The target was the ferredoxin component of the naphthalene 1,2-dioxygenase/salicylate 5-hydroxylase systems from Alphaproteobacteria.

Target sequence: MLPGGNKDFQDACSTMQVPKTGVFFTTVGSQEVMLSRDRQGEIVAFSGFCTHSFGRLEGGEIEEGEITCPHHGARFDTRTGRSKSACPNLPKFDVRIEGRRVLVRPDR

Starting nanobody, numbered sequentially rather than by an antibody scheme: EVQLVESGGGQVETGGSLRLSCQASGSIDGILRMAWFRQRPGKEREFVATISIKTGATTYGSSVKGRFTISRDNAKSTVYLQMNSLKPEDTAVYYCYALLPDSNSWGQGTQVTVSS

In silico complex, binder last:
Amino acid sequence: MLPGGNKDFQDACSTMQVPKTGVFFTTVGSQEVMLSRDRQGEIVAFSGFCTHSFGRLEGGEIEEGEITCPHHGARFDTRTGRSKSACPNLPKFDVRIEGRRVLVRPDR
Amino acid sequence: EVQLVESGGGQVETGGSLRLSCQASGSIDGILRMAWFRQRPGKEREFVATISIKTGATTYGSSVKGRFTISRDNAKSTVYLQMNSLKPEDTAVYYCYALLPDSNSWGQGTQVTVSS
């Protein structure tokens, strides 16, 4: 049974799918989600849509905690979602860990 | 929290026009950009158009550039998508989207069907 809308936490993936370095892309509902780990090793989640091109970040080059959007080259910190380009930060989503499952609430 | 409500969808023949509306309510003062996305049958959700709230600058997806126009009426907290020269491949659910600092919001979508 699906919870109502994006206000509820939804299952995204296993904790083991989120790498120590780099990112894991999945979809929660219809929202593209980029999952990574912060500097403390905690799982964090961001929109997978670039805030410059609004294209998908999946397929972008990843270098030392930074993803480069494959469309126009906007750069984002994968640990914080902060933009390093002239565009807004990636939306950050709430994460809850239940056992080995990562739950994400993309829309507040 | 931001609420987005789309309207204006429907059925139209090839070559026709439709105007979609998206009214924003709630904590709207923080919205940085408004956008339209669409999801065509069997395809993933894709970008259509965006407008910057601060500057009014617009950007369009390549498949709609020159045919679609995004605009905003600040007094009504409403964003529009004027869709001209519609084609069957424009058939999709169209979603309104708001980008805020560190968060986003989606509308529920409105169906556009373009018949031959």

All structures and binding effects described here came from computation, not measurement.

The first step, Asp102His with Ser103Ala in the binder's CDR3, was predicted to be unfavorable for binding. Asp102 had hydrogen-bonded to target Asn89 and paired backbone to backbone with target Lys92. Histidine kept the backbone pairing but lost Asn89, perhaps because its ring could not reach the same geometry. Position 103 only grazed the target either way. The starting design remained the template, the best design so far and the base for the next replacements.

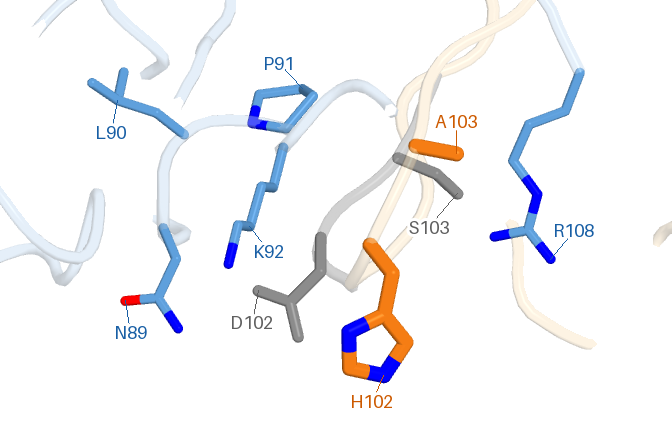
Asp102His and Ser103Ala near target Asn89, Pro91 and Lys92, with old side chains in gray, new ones in orange and target residues in blue. Dashes in these pictures mark polar contacts in a single prediction; the text goes by what most predictions agree on, which may be fewer bonds.

Tyr97Phe with Leu99Ile, also in CDR3, was expected to impair binding severely. In the template, Tyr97 lay against target Phe54, and Leu99 against target Thr51, Pro88 and Pro91. The variant could not be placed reliably on the target. Removing a hydroxyl and moving a branch point look like mild changes, but the pair was not tolerated, and this step could not separate their effects.

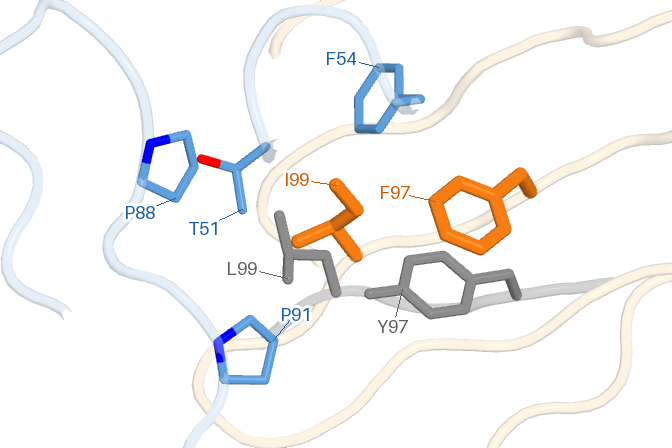
Tyr97Phe and Leu99Ile with target Thr51, Phe54, Pro88 and Pro91.

What Ser103Gly with Ser105Arg did, basically, was reduce predicted binding sharply. Both CDR3 serines had been peripheral. Arg105 gained a salt bridge to target Asp107 and contact with target Arg108, but binder Asp102 lost its backbone bond to target Lys92. Glycine may have loosened the loop, or arginine may have pulled it aside. Either way, a new salt bridge did not guarantee a better design.

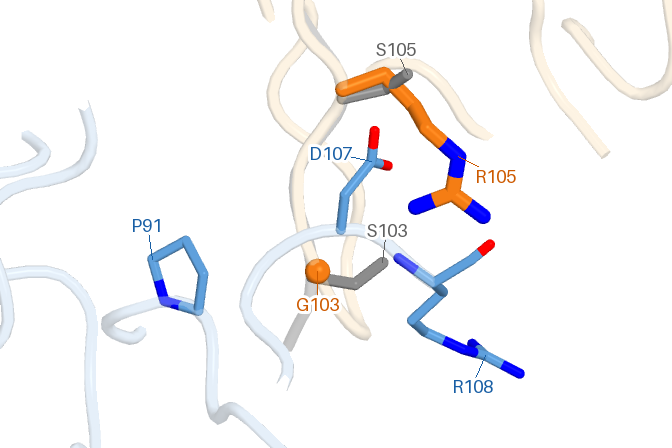
Ser103Gly and Ser105Arg with target Pro91, Asp107 and Arg108.

Versus the template, Arg33His in CDR1 with Thr50Phe in CDR2 was predicted to bind much worse. Both original residues had rested against target Phe54. Phe50 still did, but His33 only skimmed it, and binder Tyr97 lost it. Binder Glu44 and Arg45 also gave up contacts with target Arg56, while binder Trp106 gained a backbone hydrogen bond to target Asp107. The new rings may have crowded the space around Phe54 and shifted the binder.

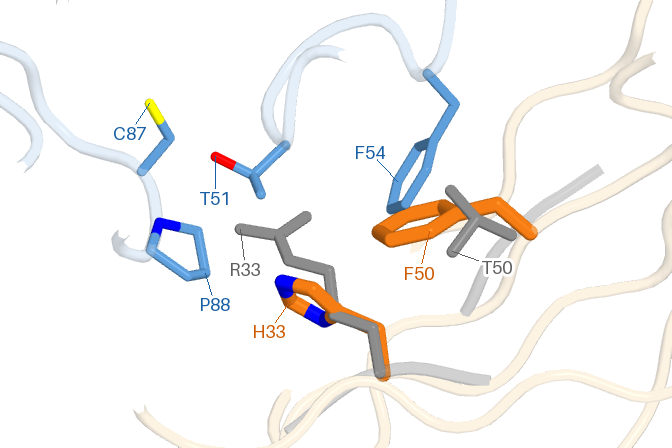
Arg33His and Thr50Phe with target Thr51, Phe54 and Pro88.

Tyr97Arg with Ser103Arg was predicted to be highly unfavorable, and no dependable binding arrangement emerged. Binder position 103 had been marginal, whereas Tyr97 had directly met target Phe54. Exchanging that aromatic ring for a flexible, charged side chain was the more obvious suspect, although neither arginine was tested alone.

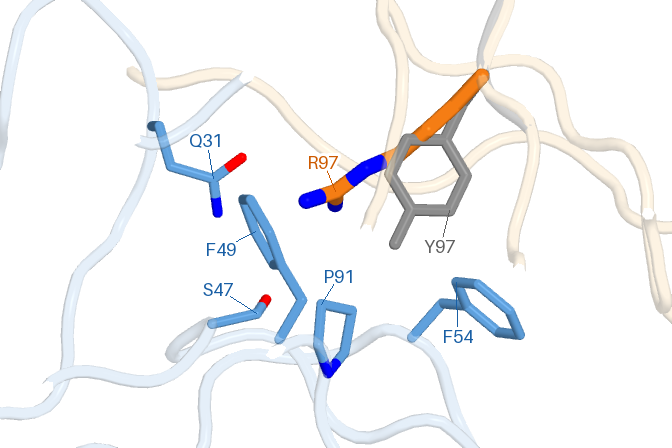
Tyr97Arg, laid onto the earlier design's pose, with target Gln31, Phe49, Phe54 and Pro91.

Asn104Gln in CDR3 was predicted to improve binding. Asparagine had hydrogen-bonded to target Gln31 and nestled against target Pro91 and Phe93. Glutamine kept all of this and also hydrogen-bonded to target Asp107, presumably because its extra methylene let the amide reach farther. The binder's framework adjusted too: Arg45, Tyr95 and Trp106 engaged target Gly4, while Arg45 lost its hydrogen bond to target Ser30 and Trp106 left target Phe49. This design became the template.

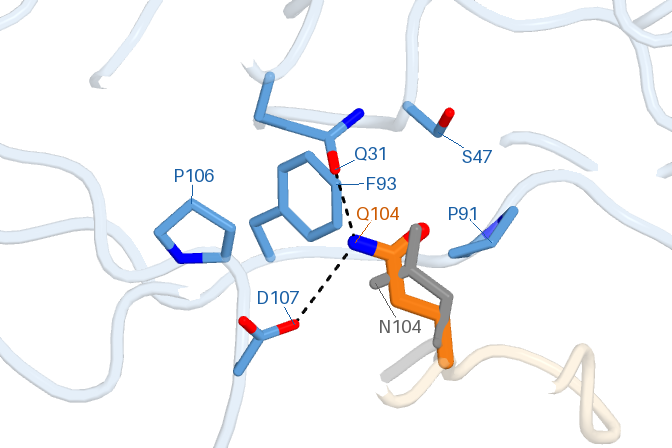
Asn104Gln with target Gln31, Pro91, Phe93 and Asp107.

What Gln104Lys did was greatly reduce predicted binding, leaving the binder without a credible placement. Lysine might seem a natural partner for target Asp107, but Gln104 had also served target Gln31. An amide can both donate and accept hydrogen bonds, whereas lysine's amino group only donates, and its charge may have been costly beside target Pro91 and Phe93.

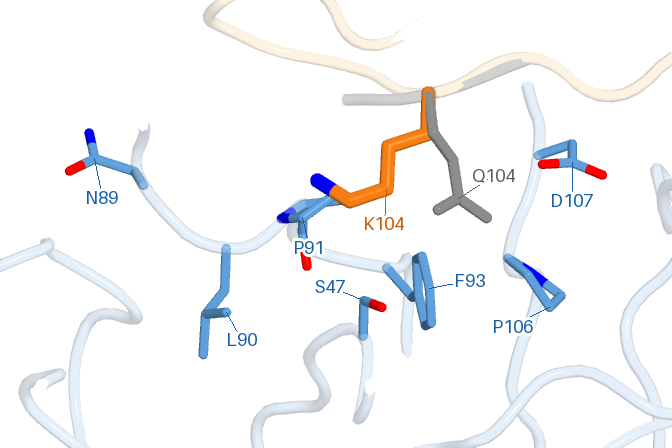
Gln104Lys, laid onto the earlier design's pose, with target Pro91, Phe93 and Asp107.

Compared with the template, Tyr97Leu with Gln104Asn was expected to bind far worse. Leu97 still met target Phe54, but Asn104 kept only target Pro91, losing Gln31, Asp107 and Phe93. The framework's hydrogen bonds to target Gly4 also disappeared. Asparagine had reached Gln31 and Phe93 in the starting design, so the smaller residue at 97 may have unsettled the interface beyond the effect of the reversion.

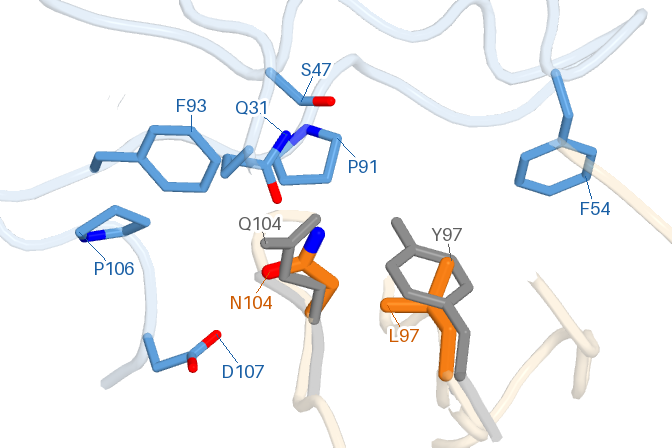
Tyr97Leu and Gln104Asn with target Gln31, Phe54, Pro91, Phe93 and Asp107.

Tyr97Phe alone was predicted to be strongly unfavorable, yielding no trustworthy complex. Phenylalanine retained the ring that had met target Phe54 and lacked only the hydroxyl. That pointed to a role for the hydroxyl, but Tyr97 had shown no hydrogen bond to the target, so the contacts did not explain the loss.

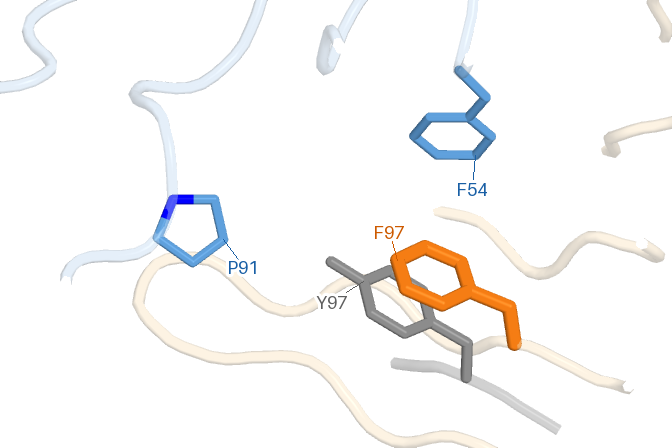
Tyr97Phe with target Phe54 and Pro91.

Asp102Asn with Ser103Thr was expected to strengthen binding. Asn102, nearly the same shape as aspartate but neutral, preserved the hydrogen bond to target Asn89 and the backbone pairing with target Lys92. Thr103, like serine, just brushed target Pro91. The changes appeared elsewhere: binder Arg33 gained a hydrogen bond to the backbone of target Thr51, and binder Tyr95 settled against target Leu2 and Pro3 as binder Gln108 left Pro3. The loop may have seated better, though neither replacement could be credited alone. Both entered the template.

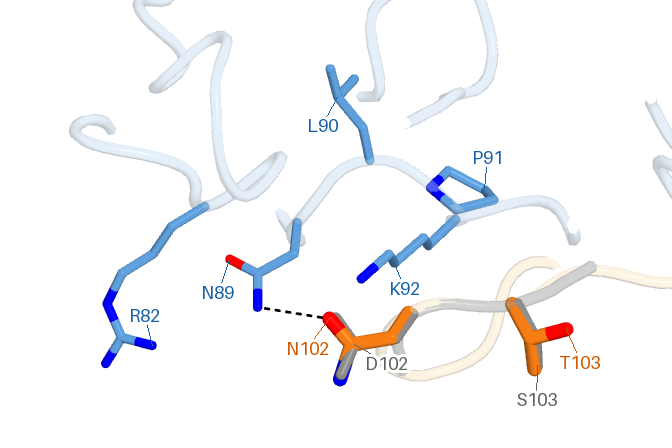
Asp102Asn and Ser103Thr with target Asn89, Pro91 and Lys92.

What Leu99Phe did, basically, was cut predicted binding drastically. By now binder Leu99 sat among target Thr51, Phe54, Pro88 and Pro91, and with phenylalanine no convincing complex was found. A largely nonpolar site can still be strict about shape, and the larger, flat ring likely did not fit where leucine had.

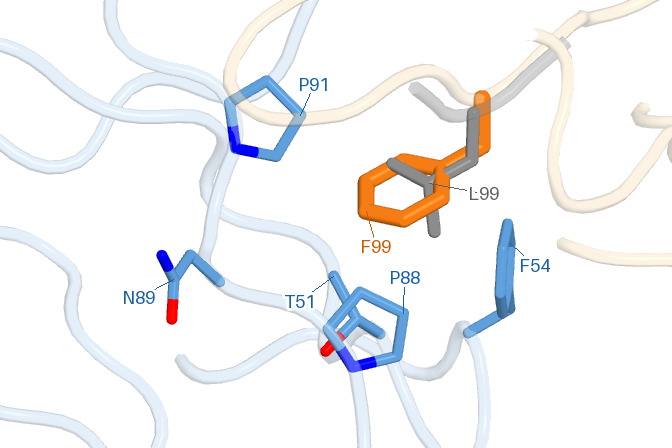
Leu99Phe with target Thr51, Phe54, Pro88 and Pro91.

Against the template, Leu32Arg with Tyr97Ser was predicted to bind much worse, and its position on the target was uncertain. Leu32 in CDR1 had covered target Pro88, and Tyr97 had leaned on target Phe54. The pair put a charge at one nonpolar contact and removed the ring from the other, so either could have contributed.

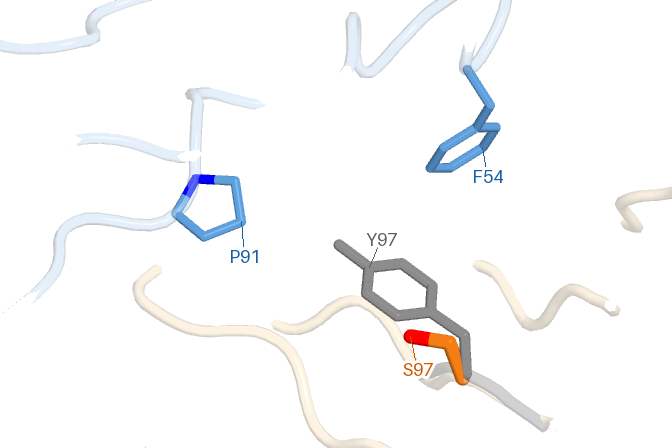
Tyr97Ser, laid onto the earlier design's pose, with target Phe54 and Pro91.

Arg33Lys in CDR1 with Pro101Glu in CDR3 was predicted to be favorable. Lys33 did what arginine had done, hydrogen-bonding to the backbone of target Thr51 and lying against target Phe54, jobs suited to a long aliphatic stem with a donor at its tip. Pro101 had made no lasting contact, and Glu101 only approached the edge of target Asn89. Such similar contacts revealed neither the source of the gain nor which replacement mattered. The template took on both.

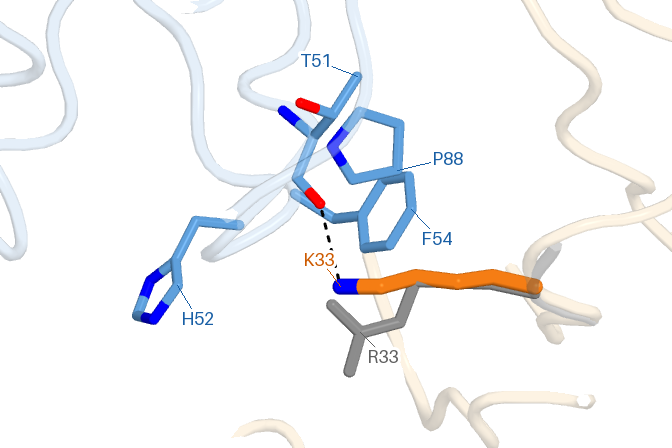
Arg33Lys with target Thr51, His52, Phe54 and Pro88.

Leu32Pro with Leu99Ala weakened modelled binding a great deal. Pro32 still met target Pro88, but Ala99 lost target Phe54 and scarcely reached Thr51, Pro88 and Pro91. Binder Lys33 moved its hydrogen bond from the backbone of target Thr51 to that of His52, and binder Tyr95 lost its bond to target Leu2. Alanine plausibly left a gap that a new contact between binder Ala35 and Phe54 could not offset, though proline may also have distorted CDR1.

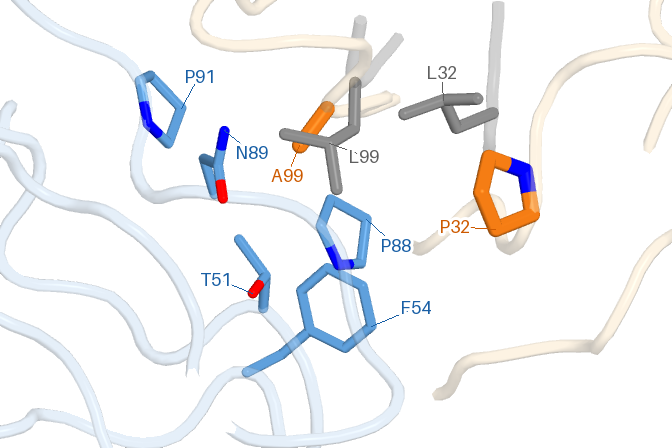
Leu32Pro and Leu99Ala with target Thr51, Phe54, Pro88 and Pro91.

What Tyr97Phe did on this newer template was reduce predicted binding, though less drastically than before. This time the complex held together, with Phe97 against target Phe54 just as tyrosine had been. The replacements adopted since may have cushioned the loss, but the contacts again gave no reason for the preference for tyrosine.

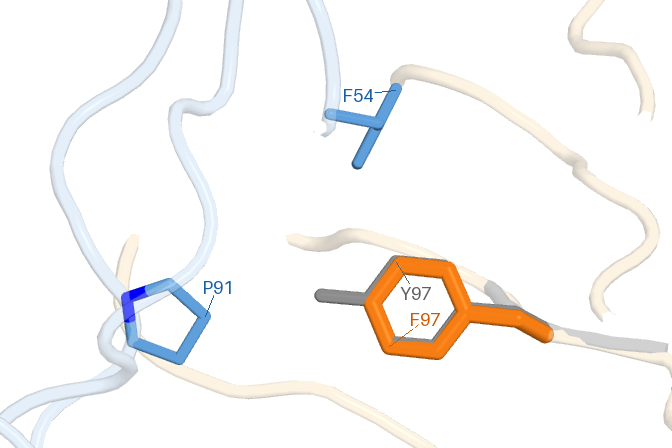
Tyr97Phe with target Phe54 and Pro91.

Versus the template, Ala57Thr in CDR2 was predicted to bind about equally well. Neither residue made sustained contact with the target, so the added methyl and hydroxyl groups apparently had little to gain or disturb. The template kept alanine.

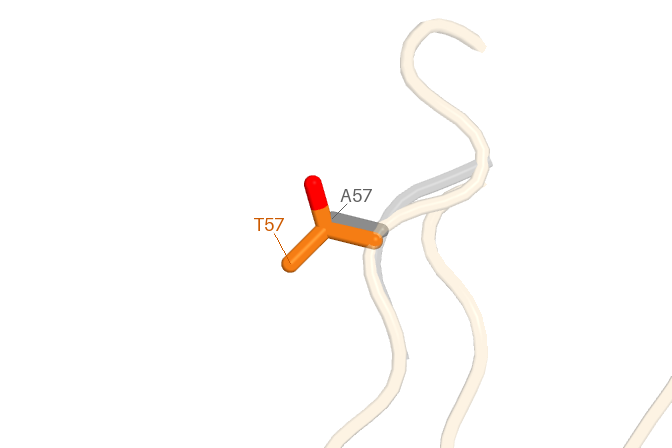
Ala57Thr, with no target residue close enough to be drawn.

Asn102Gln with Gln104Thr was predicted to be very unfavorable. Gln102 lost the hydrogen bond to target Asn89 and the backbone pairing with target Lys92. Thr104 retained target Pro91 but lost Gln31, Asp107 and Phe93. Binder Arg45 and Tyr95 also released the backbone of the target's N-terminal segment. Glutamine was likely too long at 102 and threonine too short at 104, which suggested that polarity had to come with the proper reach.

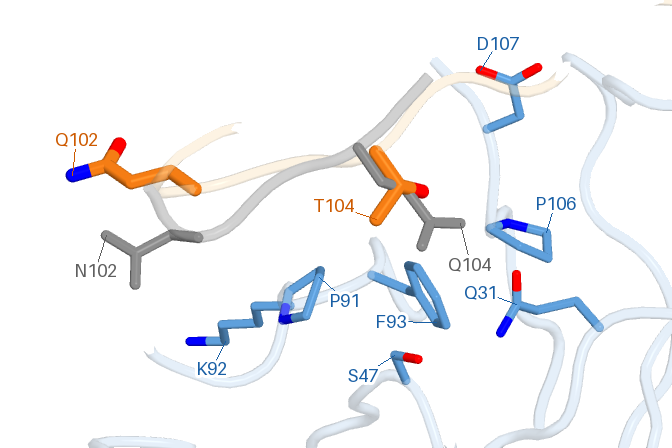
Asn102Gln and Gln104Thr with target Gln31, Pro91, Lys92, Phe93 and Asp107.

Leu32Thr with Thr103Lys was expected to impair binding. Threonine, shorter and more polar than leucine, made only glancing contact with target Pro88. Lys103 stayed at the fringe of target Pro91 and lost threonine's faint contact with target Arg108. Poorer coverage of Pro88 was a reasonable explanation, although a positive charge near Arg108 could also have counted.

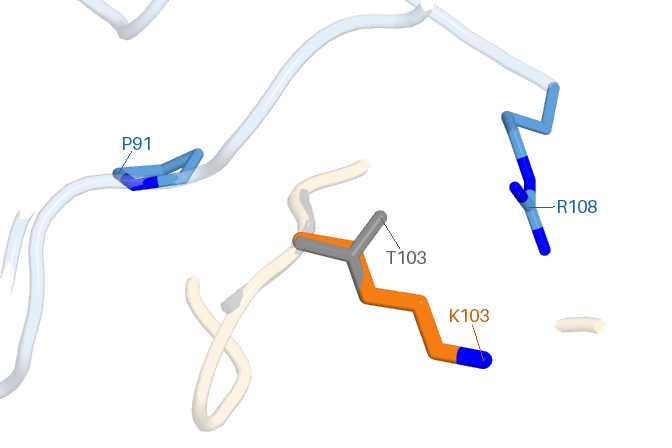
Thr103Lys with target Pro91 and Arg108.

What Leu32Lys did, on its own, was lower predicted binding. Lysine still lay against target Pro88, but binder Tyr95 and Gly107 lost their hydrogen bonds to the backbone of target Leu2 and Gly4. Leucine's compact, nonpolar side chain probably suited the proline ring better, and the distant losses suggested a small shift of the whole binder. The template was unchanged.

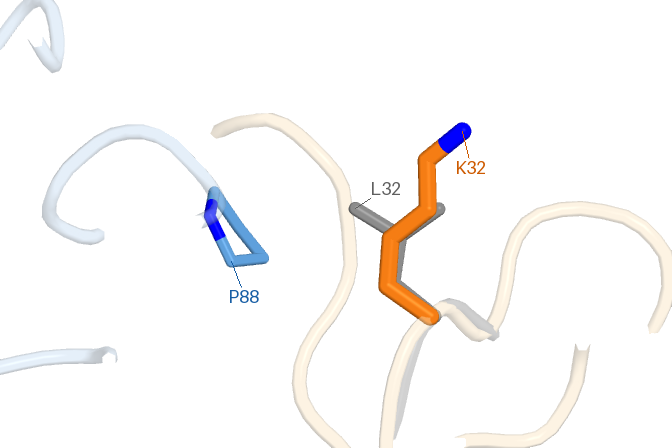
Leu32Lys with target Pro88.

The best design overall carried Arg33Lys, Pro101Glu, Asp102Asn, Ser103Thr and Asn104Gln. It was predicted to bind far better than the starting nanobody, with a confidently modelled interface.

Final sequence: EVQLVESGGGQVETGGSLRLSCQASGSIDGILKMAWFRQRPGKEREFVATISIKTGATTYGSSVKGRFTISRDNAKSTVYLQMNSLKPEDTAVYYCYALLENTQSWGQGTQVTVSS

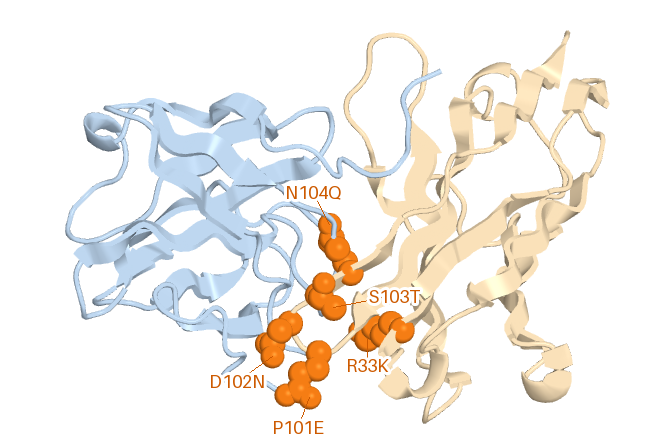
The whole final complex, with the target in pale blue, the binder in pale orange and side chains that differ from the start as orange spheres.

For this target, the predictions favored a close-fitting surround for its Phe54, supplied by binder Lys33, Phe37, Phe47, Thr50, Tyr97 and Leu99. Position 97 wanted tyrosine, with even phenylalanine falling short. Leucine was preferred at 99, among target Thr51, Phe54, Pro88 and Pro91, and at 32, over target Pro88. Position 33 suited a long donor able to reach the backbone of target Thr51.

Along CDR3, the predictions favored amides of particular lengths: asparagine at 102 for target Asn89, with its backbone paired to target Lys92, and glutamine at 104 to span target Gln31 and Asp107 beside Pro91 and Phe93. Glu101 and Thr103 belonged to improved designs but were peripheral and never tested alone. The binder's framework also carried the interface, with Glu44 forming a salt bridge to target Arg56, Gln39 and Trp106 hydrogen-bonding to target Ser30 and Gln31, and Arg45, Tyr95 and Gly107 holding the target's N-terminal backbone.

The predictions argued against lysine at binder position 32 or 104, phenylalanine at 99 and any replacement tried at 97. On evidence from paired replacements only, they also discouraged new rings at 33 and 50, shrinking 99, lengthening 102, and adding a salt bridge at the edge at the cost of the backbone pairing with target Lys92.